User: The target is a cell wall hydrolase SleB domain-containing protein from Phyllobacteriaceae, possibly just one domain of it, and the binder is a 65-residue minibinder.

Target sequence: MLRKLVRPASGPSRSPFRVALALPFLVLSVQMGQAKTTTIPDEEKKCLATAIYFEARGEPKSGQAAVAQVILNRVEAQAYPDTICEVVYQNREKRNACQFSFACDGKPDVPRDTRAWTRAKEVGSNVLDGRDLIAGIKSATHYHADYVSPYWAPKMRRLSKVGRHIFYQA

Starting binder: QDDRDDRSARRKFRLIIAMMRSAIRNGLDPDQLRRLRAYFEGRARRFKYSPEEKEEFLAALRALQ

Predicted complex (target, then binder):
């Protein structure tokens, strides 16, 4: 009967003198990894994809990219928060004041349509890589569906229609 | 508050630089990169931050290769 028993616990759990043995190689490896981490955080990519999914999953790819561009344009605008996640969830703590209705509907923001979720992630990633940008909405910070007439639309500069959405500069 | 606005500008610039670095890493061709750079340069005009902050951003954008 071949039996490989669990080995005894090895090594002491603590030693004050081992703290002084911080190896230079481990620190250097971490520093090189940090130099390669000048990328967009995964949480930011997830927030962008979530907004695309709930706001535009029924739109063509260009319409999804256009919604993503509006979010990025807001992040760059002085009047808006500094991160994608903050823009997507802006005014969440105010009842019915969210910029995106899904952020305040009291439901978990779980993308149940796996195919649409995968597409939203791809579109978001492409836009973050500078792909599929829509030139006509370069300055857009607002949009609405073509079957509604928001009170603010006459006060803003109309830019372009992409899919079923009309895009505006404030 | 000027100091708060300065920190906000630097965070926004860092996101744009990260997007440009991602585009370069993922192999956009020279024409695509030129258009993307012009896109972000055009948007820098909309910043109400100091001339020094804008120049720091534009210099960082030009230094990306």
């Amino acid at each position: 009967m071949l039996r490989k028993l669990v080995r005894p616990a090895s090594g002491p759990s603590r030693s004050p003198f081992r703290v002084a043995l911080a190896l230079p190689f481990l620190v250097l490896s971490v520093q090189m990894g940090q130099a390669k981490t000048t990328t967009i955080p995964d949480e930011e990519k997830k927030c962008l994809a979530t907004a695309i999914y709930f706001e535009a999953r029924g739109e063509p790819k260009s319409g999804q990219a256009a919604v993503a561009q509006v979010i990025l344009n807001r992040v760059e605008a002085q009047a808006y928060p500094d991160t994608i996640c903050e823009v997507v969830y802006q005014n969440r703590e105010k009842r019915n004041a969210c910029q995106f209705s899904f952020a305040c509907d009291g439901k978990p923001d779980v993308p149940r349509d796996t195919r649409a979720w995968t597409r939203a992630k791809e579109v978001g990633s492409n836009v973050l890589d500078g792909r599929d940008l829509i030139a006509g909405i370069k300055s857009a910070t607002h949009y609405h569906a073509d079957y509604v007439s928001p009170y603010w639309a006459p006060k803003m500069r109309r830019l372009s229609k992409v899919g079923r959405h009309i895009f505006y500069q404030a | 508050q000027d100091d708060r606005d300065d920190r906000s500008a630097r965070r926004k610039f860092r996101l744009i630089i990260a997007m440009m670095r991602s585009a370069i890493r993922n192999g956009l061709d020279p024409d695509q990169l030129r258009r993307l750079r012009a896109y972000f340069e055009g948007r820098a005009r909309r910043f109400k931050y100091s001339p020094e902050e804008k120049e720091e951003f534009l210099a960082a954008l030009r230094a990306l290769q």

Which site are we looking at?

Model: It is a patch of helices and loops, mainly target residues T37 to I40, L72 to I84 and V127 to S139. All structures and binding effects here are predictions, and none of these binders has been made or tested. Each variant is built on and compared with the parent sequence, meaning the best design so far.

User: What does L28E+F40M do to the binder?

Model: L28 is in a loop and F40 in helix 2. Their contacts are unknown, because the starting binder cannot be placed reliably on the target. The variant is expected to be a weaker binder. Its placement is also uncertain, and the effects of the two substitutions cannot be separated.

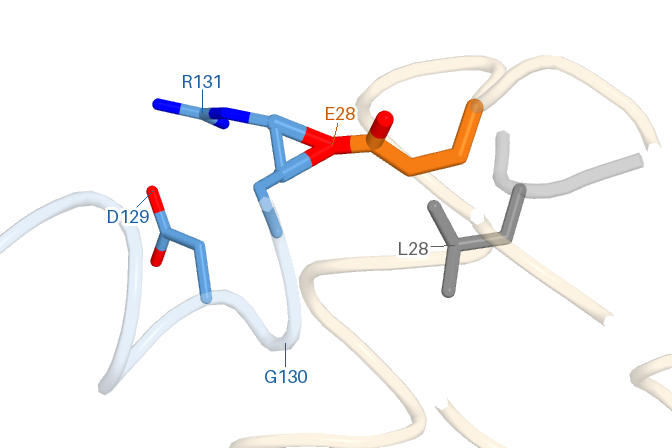
L28E is shown with target D129, G130 and R131, with the old side chain gray, the new one orange and target residues blue. Throughout, dashed lines are the polar contacts of just the one model drawn; a bond that most other predictions lack is treated as absent in the text.

User: What about L36I?

Model: This helix 2 leucine has no established partner, and the substitution is predicted to weaken binding. The pose stays unresolved. Isoleucine branches close to the backbone and generally suits helices less well, which may contribute.

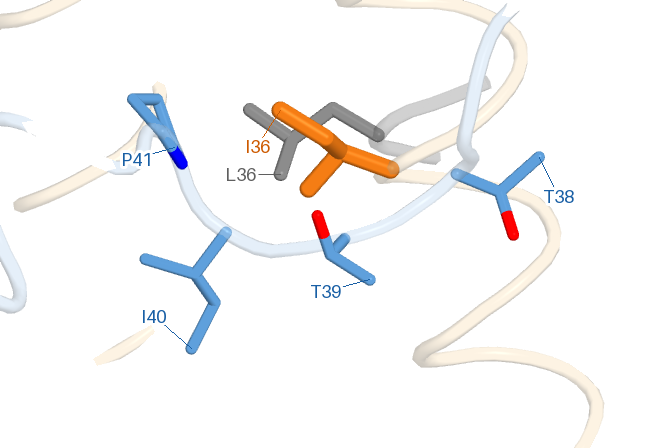
L36I appears with target T38 to P41, the old binder laid onto the new pose.

User: And S22V?

Model: S22 lies in helix 1, its contacts unknown. The modelled interaction gets weaker. Valine trades a hydroxyl for a branched, nonpolar group, but there is no dependable pose to show why that matters.

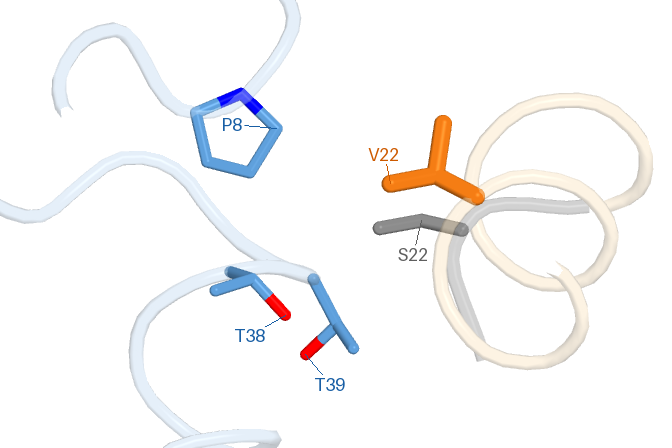
S22V is overlaid on the new pose near target P8, T38 and T39.

User: How does Y39R fare?

Model: It replaces a helix 2 aromatic residue, also without known partners, with a positive charge. This is predicted to destabilize the complex. Placement remains doubtful, so contacts offer no explanation.

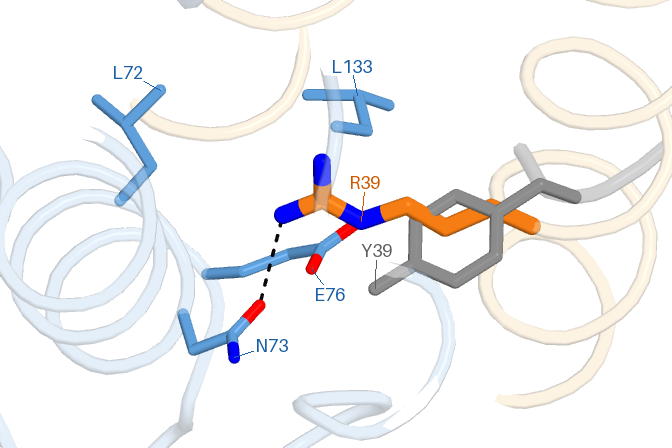
Y39R is overlaid on the new pose beside target L72, N73, E76 and L133.

User: What happens with R11Y+N26T?

Model: Both positions are in helix 1, and neither has assignable contacts. The pair is predicted to weaken binding. No reliable pose emerges, and neither substitution can be singled out.

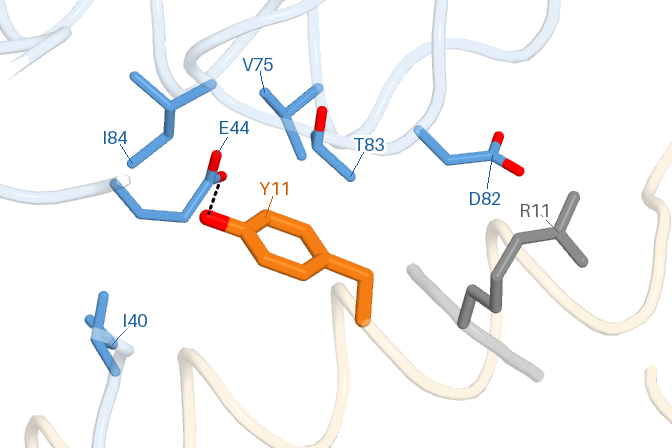
R11Y is shown with target I40, E44, V75, D82, T83 and I84.

User: And Y49L?

Model: Y49 is a loop residue whose partners are unknown at this stage. With leucine, the modelled interaction gets weaker, for reasons the uncertain pose cannot reveal. The starting binder is still the parent sequence.

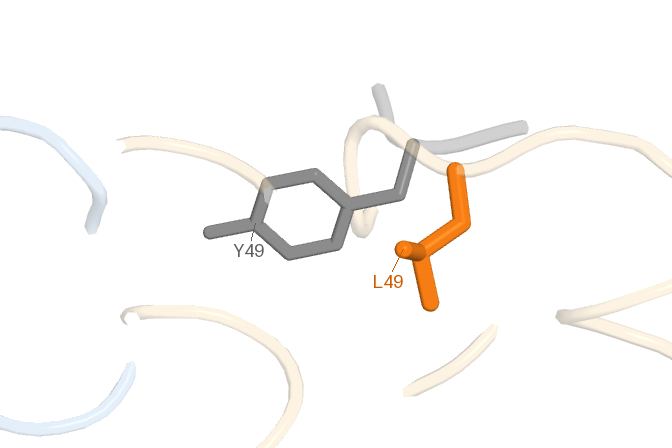
Y49L is overlaid on the new pose, with no target residue close enough to draw.

User: What does F13L+A60E do?

Model: It changes F13 in helix 1 and A60 in helix 3, neither with known contacts. The variant is expected to be a far stronger binder and becomes the parent sequence. It now has a credible pose, yet neither L13 nor E60 steadily touches the target. The effect may be indirect, perhaps through how the binder's helices pack, and neither substitution can take the credit alone.

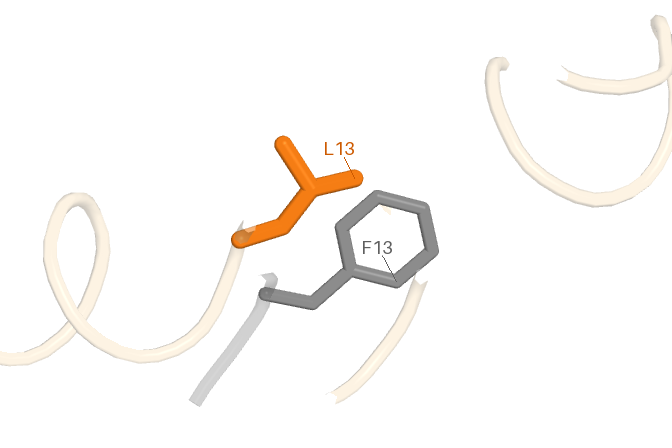
F13L is shown with no target residue within drawing range.

User: How about L15F?

Model: L15, in helix 1, rests against target I40, V75 and I84. Phenylalanine is predicted to destabilize the complex greatly. The binder can no longer be placed reliably, suggesting that this hydrophobic patch accommodates leucine but not a larger, rigid ring.

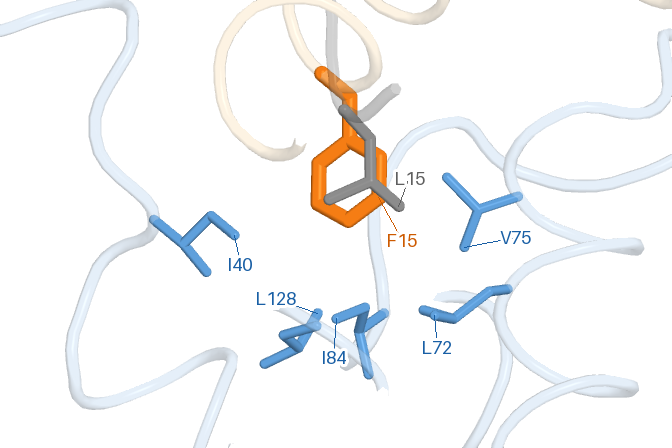
L15F is shown among target I40, L72, V75, I84 and L128.

User: And K48T?

Model: This loop lysine only grazes target Q78. With threonine, the modelled interaction gets much weaker, and the pose becomes uncertain. So marginal a contact does not explain so large an effect.

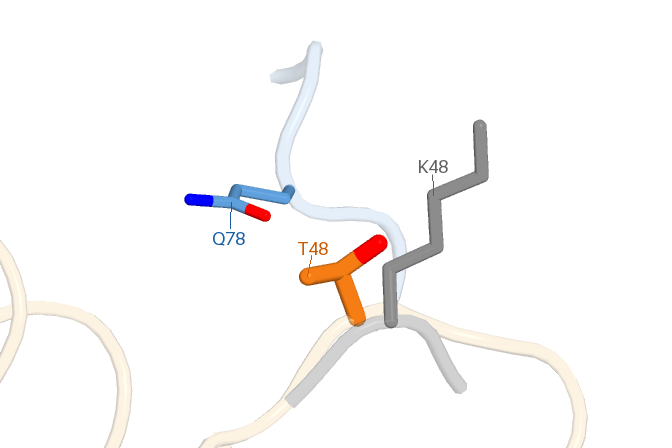
K48T is shown beside target Q78.

User: What about A44I?

Model: A44 sits in helix 2 without lasting target contact. The substitution is predicted to weaken binding. Isoleucine finds no partner either, while binder K12 loses contact with target Q78 and the P81 backbone, and binder R43 with target K138. The added bulk may disturb the arrangement of the helices.

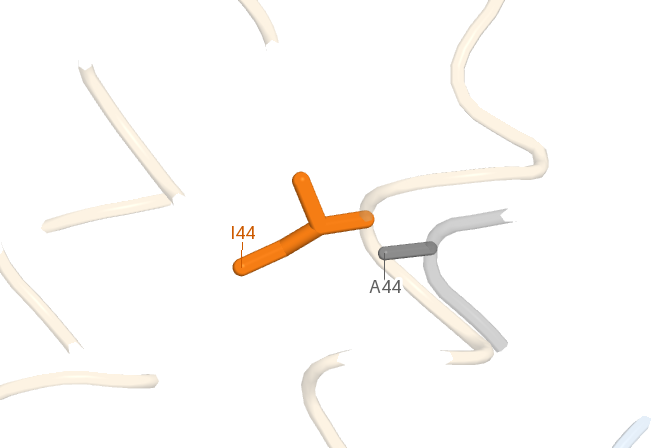
A44I is shown with no target residue near enough to draw.

User: What comes of K48T+K54R?

Model: K48 brushes target Q78, while K54, in helix 3, has no consistent partner. This variant is expected to be a far weaker binder. Neither new residue holds a target contact, and binder R43 leaves target K138. K48T alone has a similarly large predicted cost in this parent sequence, so K54R need not be responsible.

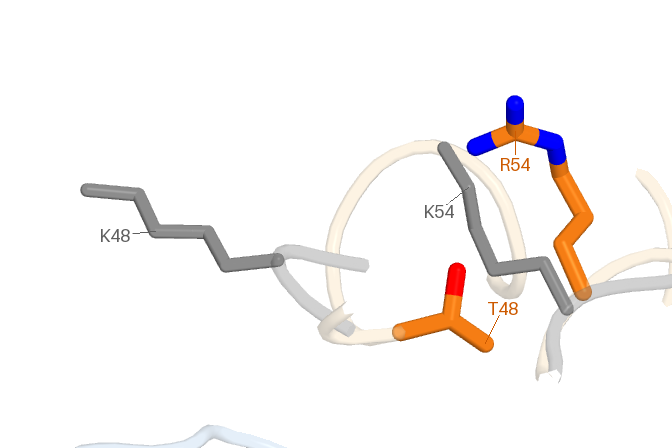
K48T+K54R is overlaid on the new pose, with no target residue in range.

User: And M19R?

Model: M19, in helix 1, lies against target L72 and L128. Arginine is predicted to strengthen binding and is carried forward. It still touches L128, and adds a salt bridge to target E76 and hydrogen bonds to the target backbone at V127 and L128. Its long stem probably preserves some of methionine's packing while its charged tip reaches polar partners. Elsewhere, binder R43 gains a hydrogen bond to target S139.

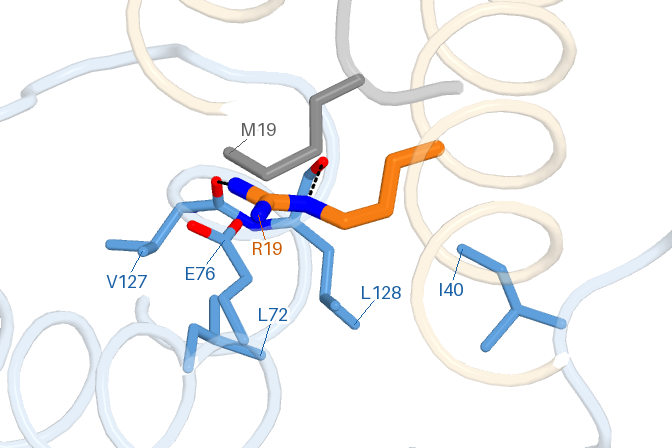
M19R is shown with target I40, L72, E76, V127 and L128.

User: What does S8A do?

Model: S8, in helix 1, hydrogen-bonds to target D82. Alanine is predicted to destabilize the complex. It touches D82 but cannot make that bond, and binder K12 also loses its salt bridge there. The hydroxyl seems to support a polar network around the aspartate.

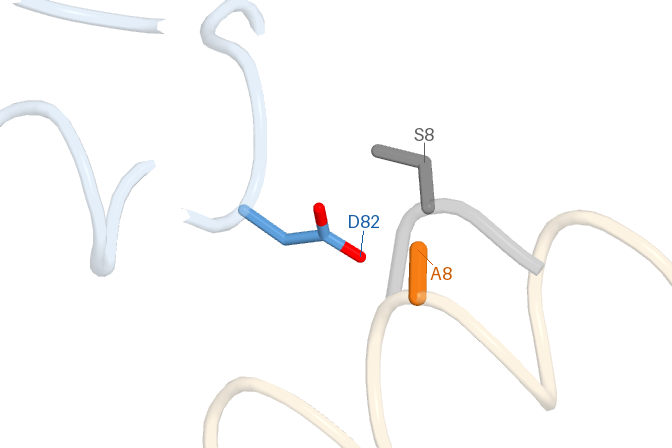
S8A is shown next to target D82.

User: How does A18Y fare?

Model: A18, in helix 1, nestles against target T38 and T39. The modelled interaction gets far weaker. Tyrosine reaches target I40 as well, but the binder shifts and its K12 loses the salt bridge to target D82. The ring probably needs more room than this spot offers.

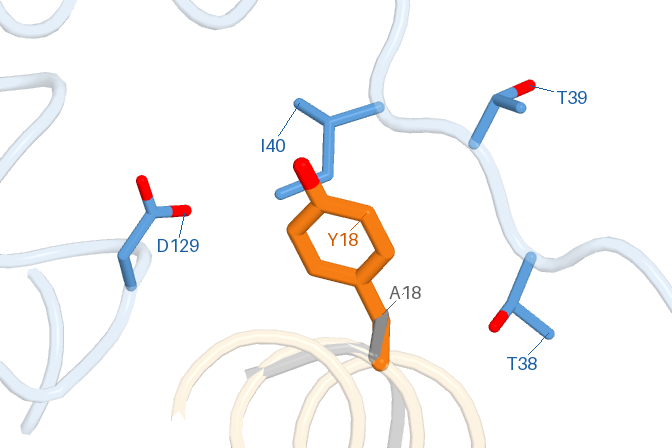
A18Y is overlaid on the new pose with target T38, T39, I40 and D129.

User: And L36F?

Model: In the current parent sequence, L36 on helix 2 contacts target G130. Phenylalanine is predicted to stabilize the complex and is kept. It covers target D129 as well as G130, although binder K12 loses some packing. Glycine leaves the loop's backbone exposed, which may suit a flat ring. The earlier L36I offers no such ring, though it also comes in a different background.

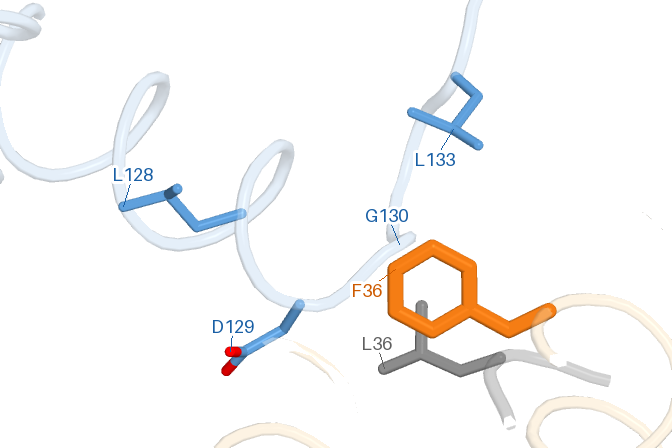
L36F is shown with target L128, D129, G130 and L133.

User: What about R43A?

Model: R43, in helix 2, forms a salt bridge with target E76, hydrogen-bonds to target N73 and the K138 backbone, and leans on target S139. The variant is expected to be a weaker binder. Alanine keeps none of these contacts, and new packing by binder L15 and R19 apparently cannot compensate.

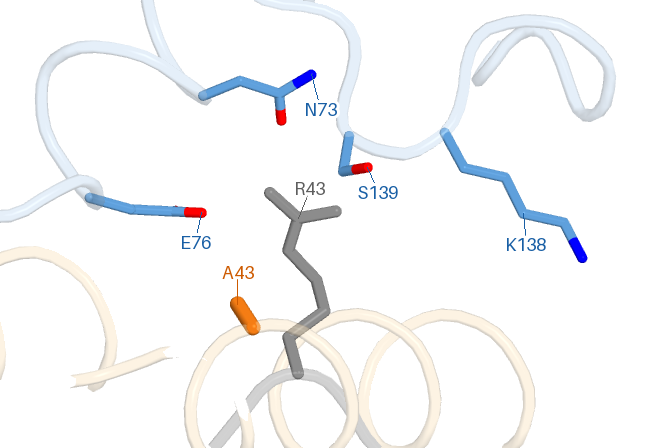
R43A is shown with target N73, E76, K138 and S139.

User: What happens with R21D?

Model: R21, in helix 1, lies against target T38. The substitution is predicted to weaken binding. Aspartate gains a hydrogen bond to the T38 backbone, but binder R46 loses its bond to target S139. The contacts give no clear cause, though aspartate's poor fit in helices may play a part.

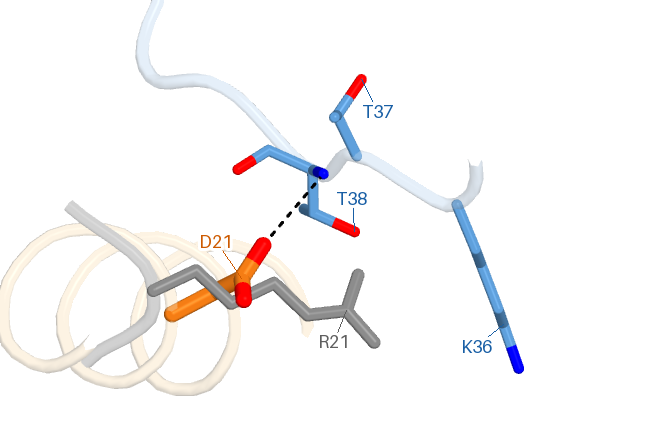
R21D is shown beside target K36, T37 and T38.

User: And L28D?

Model: This loop leucine touches target R131. The modelled interaction gets stronger, and the variant becomes the parent sequence. D28 has no steady partner, but binder Q32 now hydrogen-bonds to the target backbone at D129 and G130, while binder R46 loses its bond to target S139. Aspartate may help set up the start of helix 2. The earlier L28E is no direct comparison, since it comes with F40M in another background.

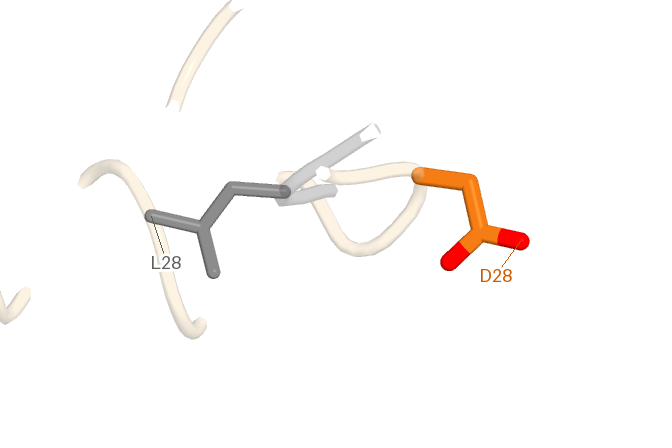
L28D is overlaid on the new pose, with no target residue close enough to show.

User: What does K48T do in this parent sequence?

Model: K48 still only skims target Q78, and predicted binding is essentially unchanged, so the substitution is not kept. Threonine skims Q78 too, and binder R46 regains its bond to target S139. The large predicted cost seen earlier evidently depends on the background; perhaps the contacts added since make the pose more tolerant.

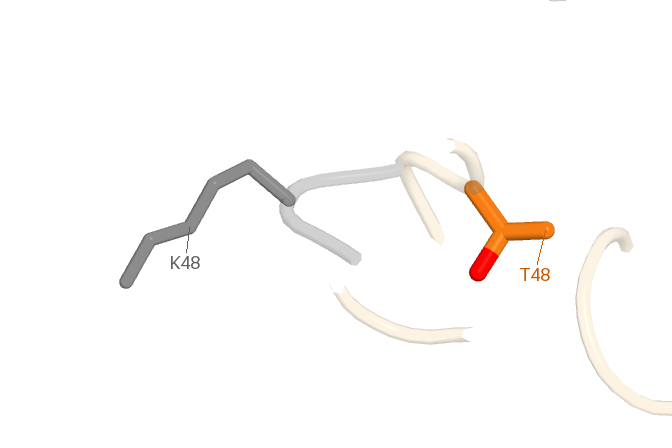
K48T is overlaid on the new pose, with no target residue drawn.

User: Which design comes out best overall?

Model: The one carrying F13L+M19R+L28D+L36F+A60E. It is expected to be a far stronger binder than the starting design, and its interface is predicted with confidence.

Final binder: QDDRDDRSARRKLRLIIARMRSAIRNGDDPDQLRRFRAYFEGRARRFKYSPEEKEEFLAELRALQ

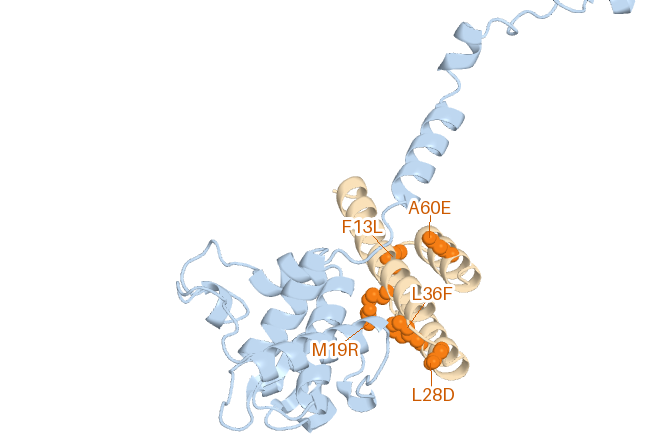
The whole final complex shows the target in pale blue and the binder in pale orange, with side chains changed from the start as orange spheres.

User: So what does this target want from a binder?

Model: The predictions favor polar and positive side chains facing its acidic residues. Binder S8, R11 and K12 gather around target D82, with K12 also bonding to nearby target backbone. Long arginines at binder positions 19 and 43 pair with target E76 and reach further hydrogen-bond partners.

They also favor closely sized packing: leucine at binder position 15 against target V75 and I84, alanine at 18 against target T38 and T39, and phenylalanine at 36 over target D129, G130 and L133. Binder S22, N26 and Q32 add hydrogen bonds around target D129. F13L+A60E and L28D are worth keeping even though the new residues make no steady contact.

The predictions disfavor large rings at binder positions 15 and 18, extra bulk at 44, aspartate at 21, and stripping the polar groups from 8 or 43. Lysine is the safer choice at 48, where threonine is tolerated in one background and very costly to predicted binding in another.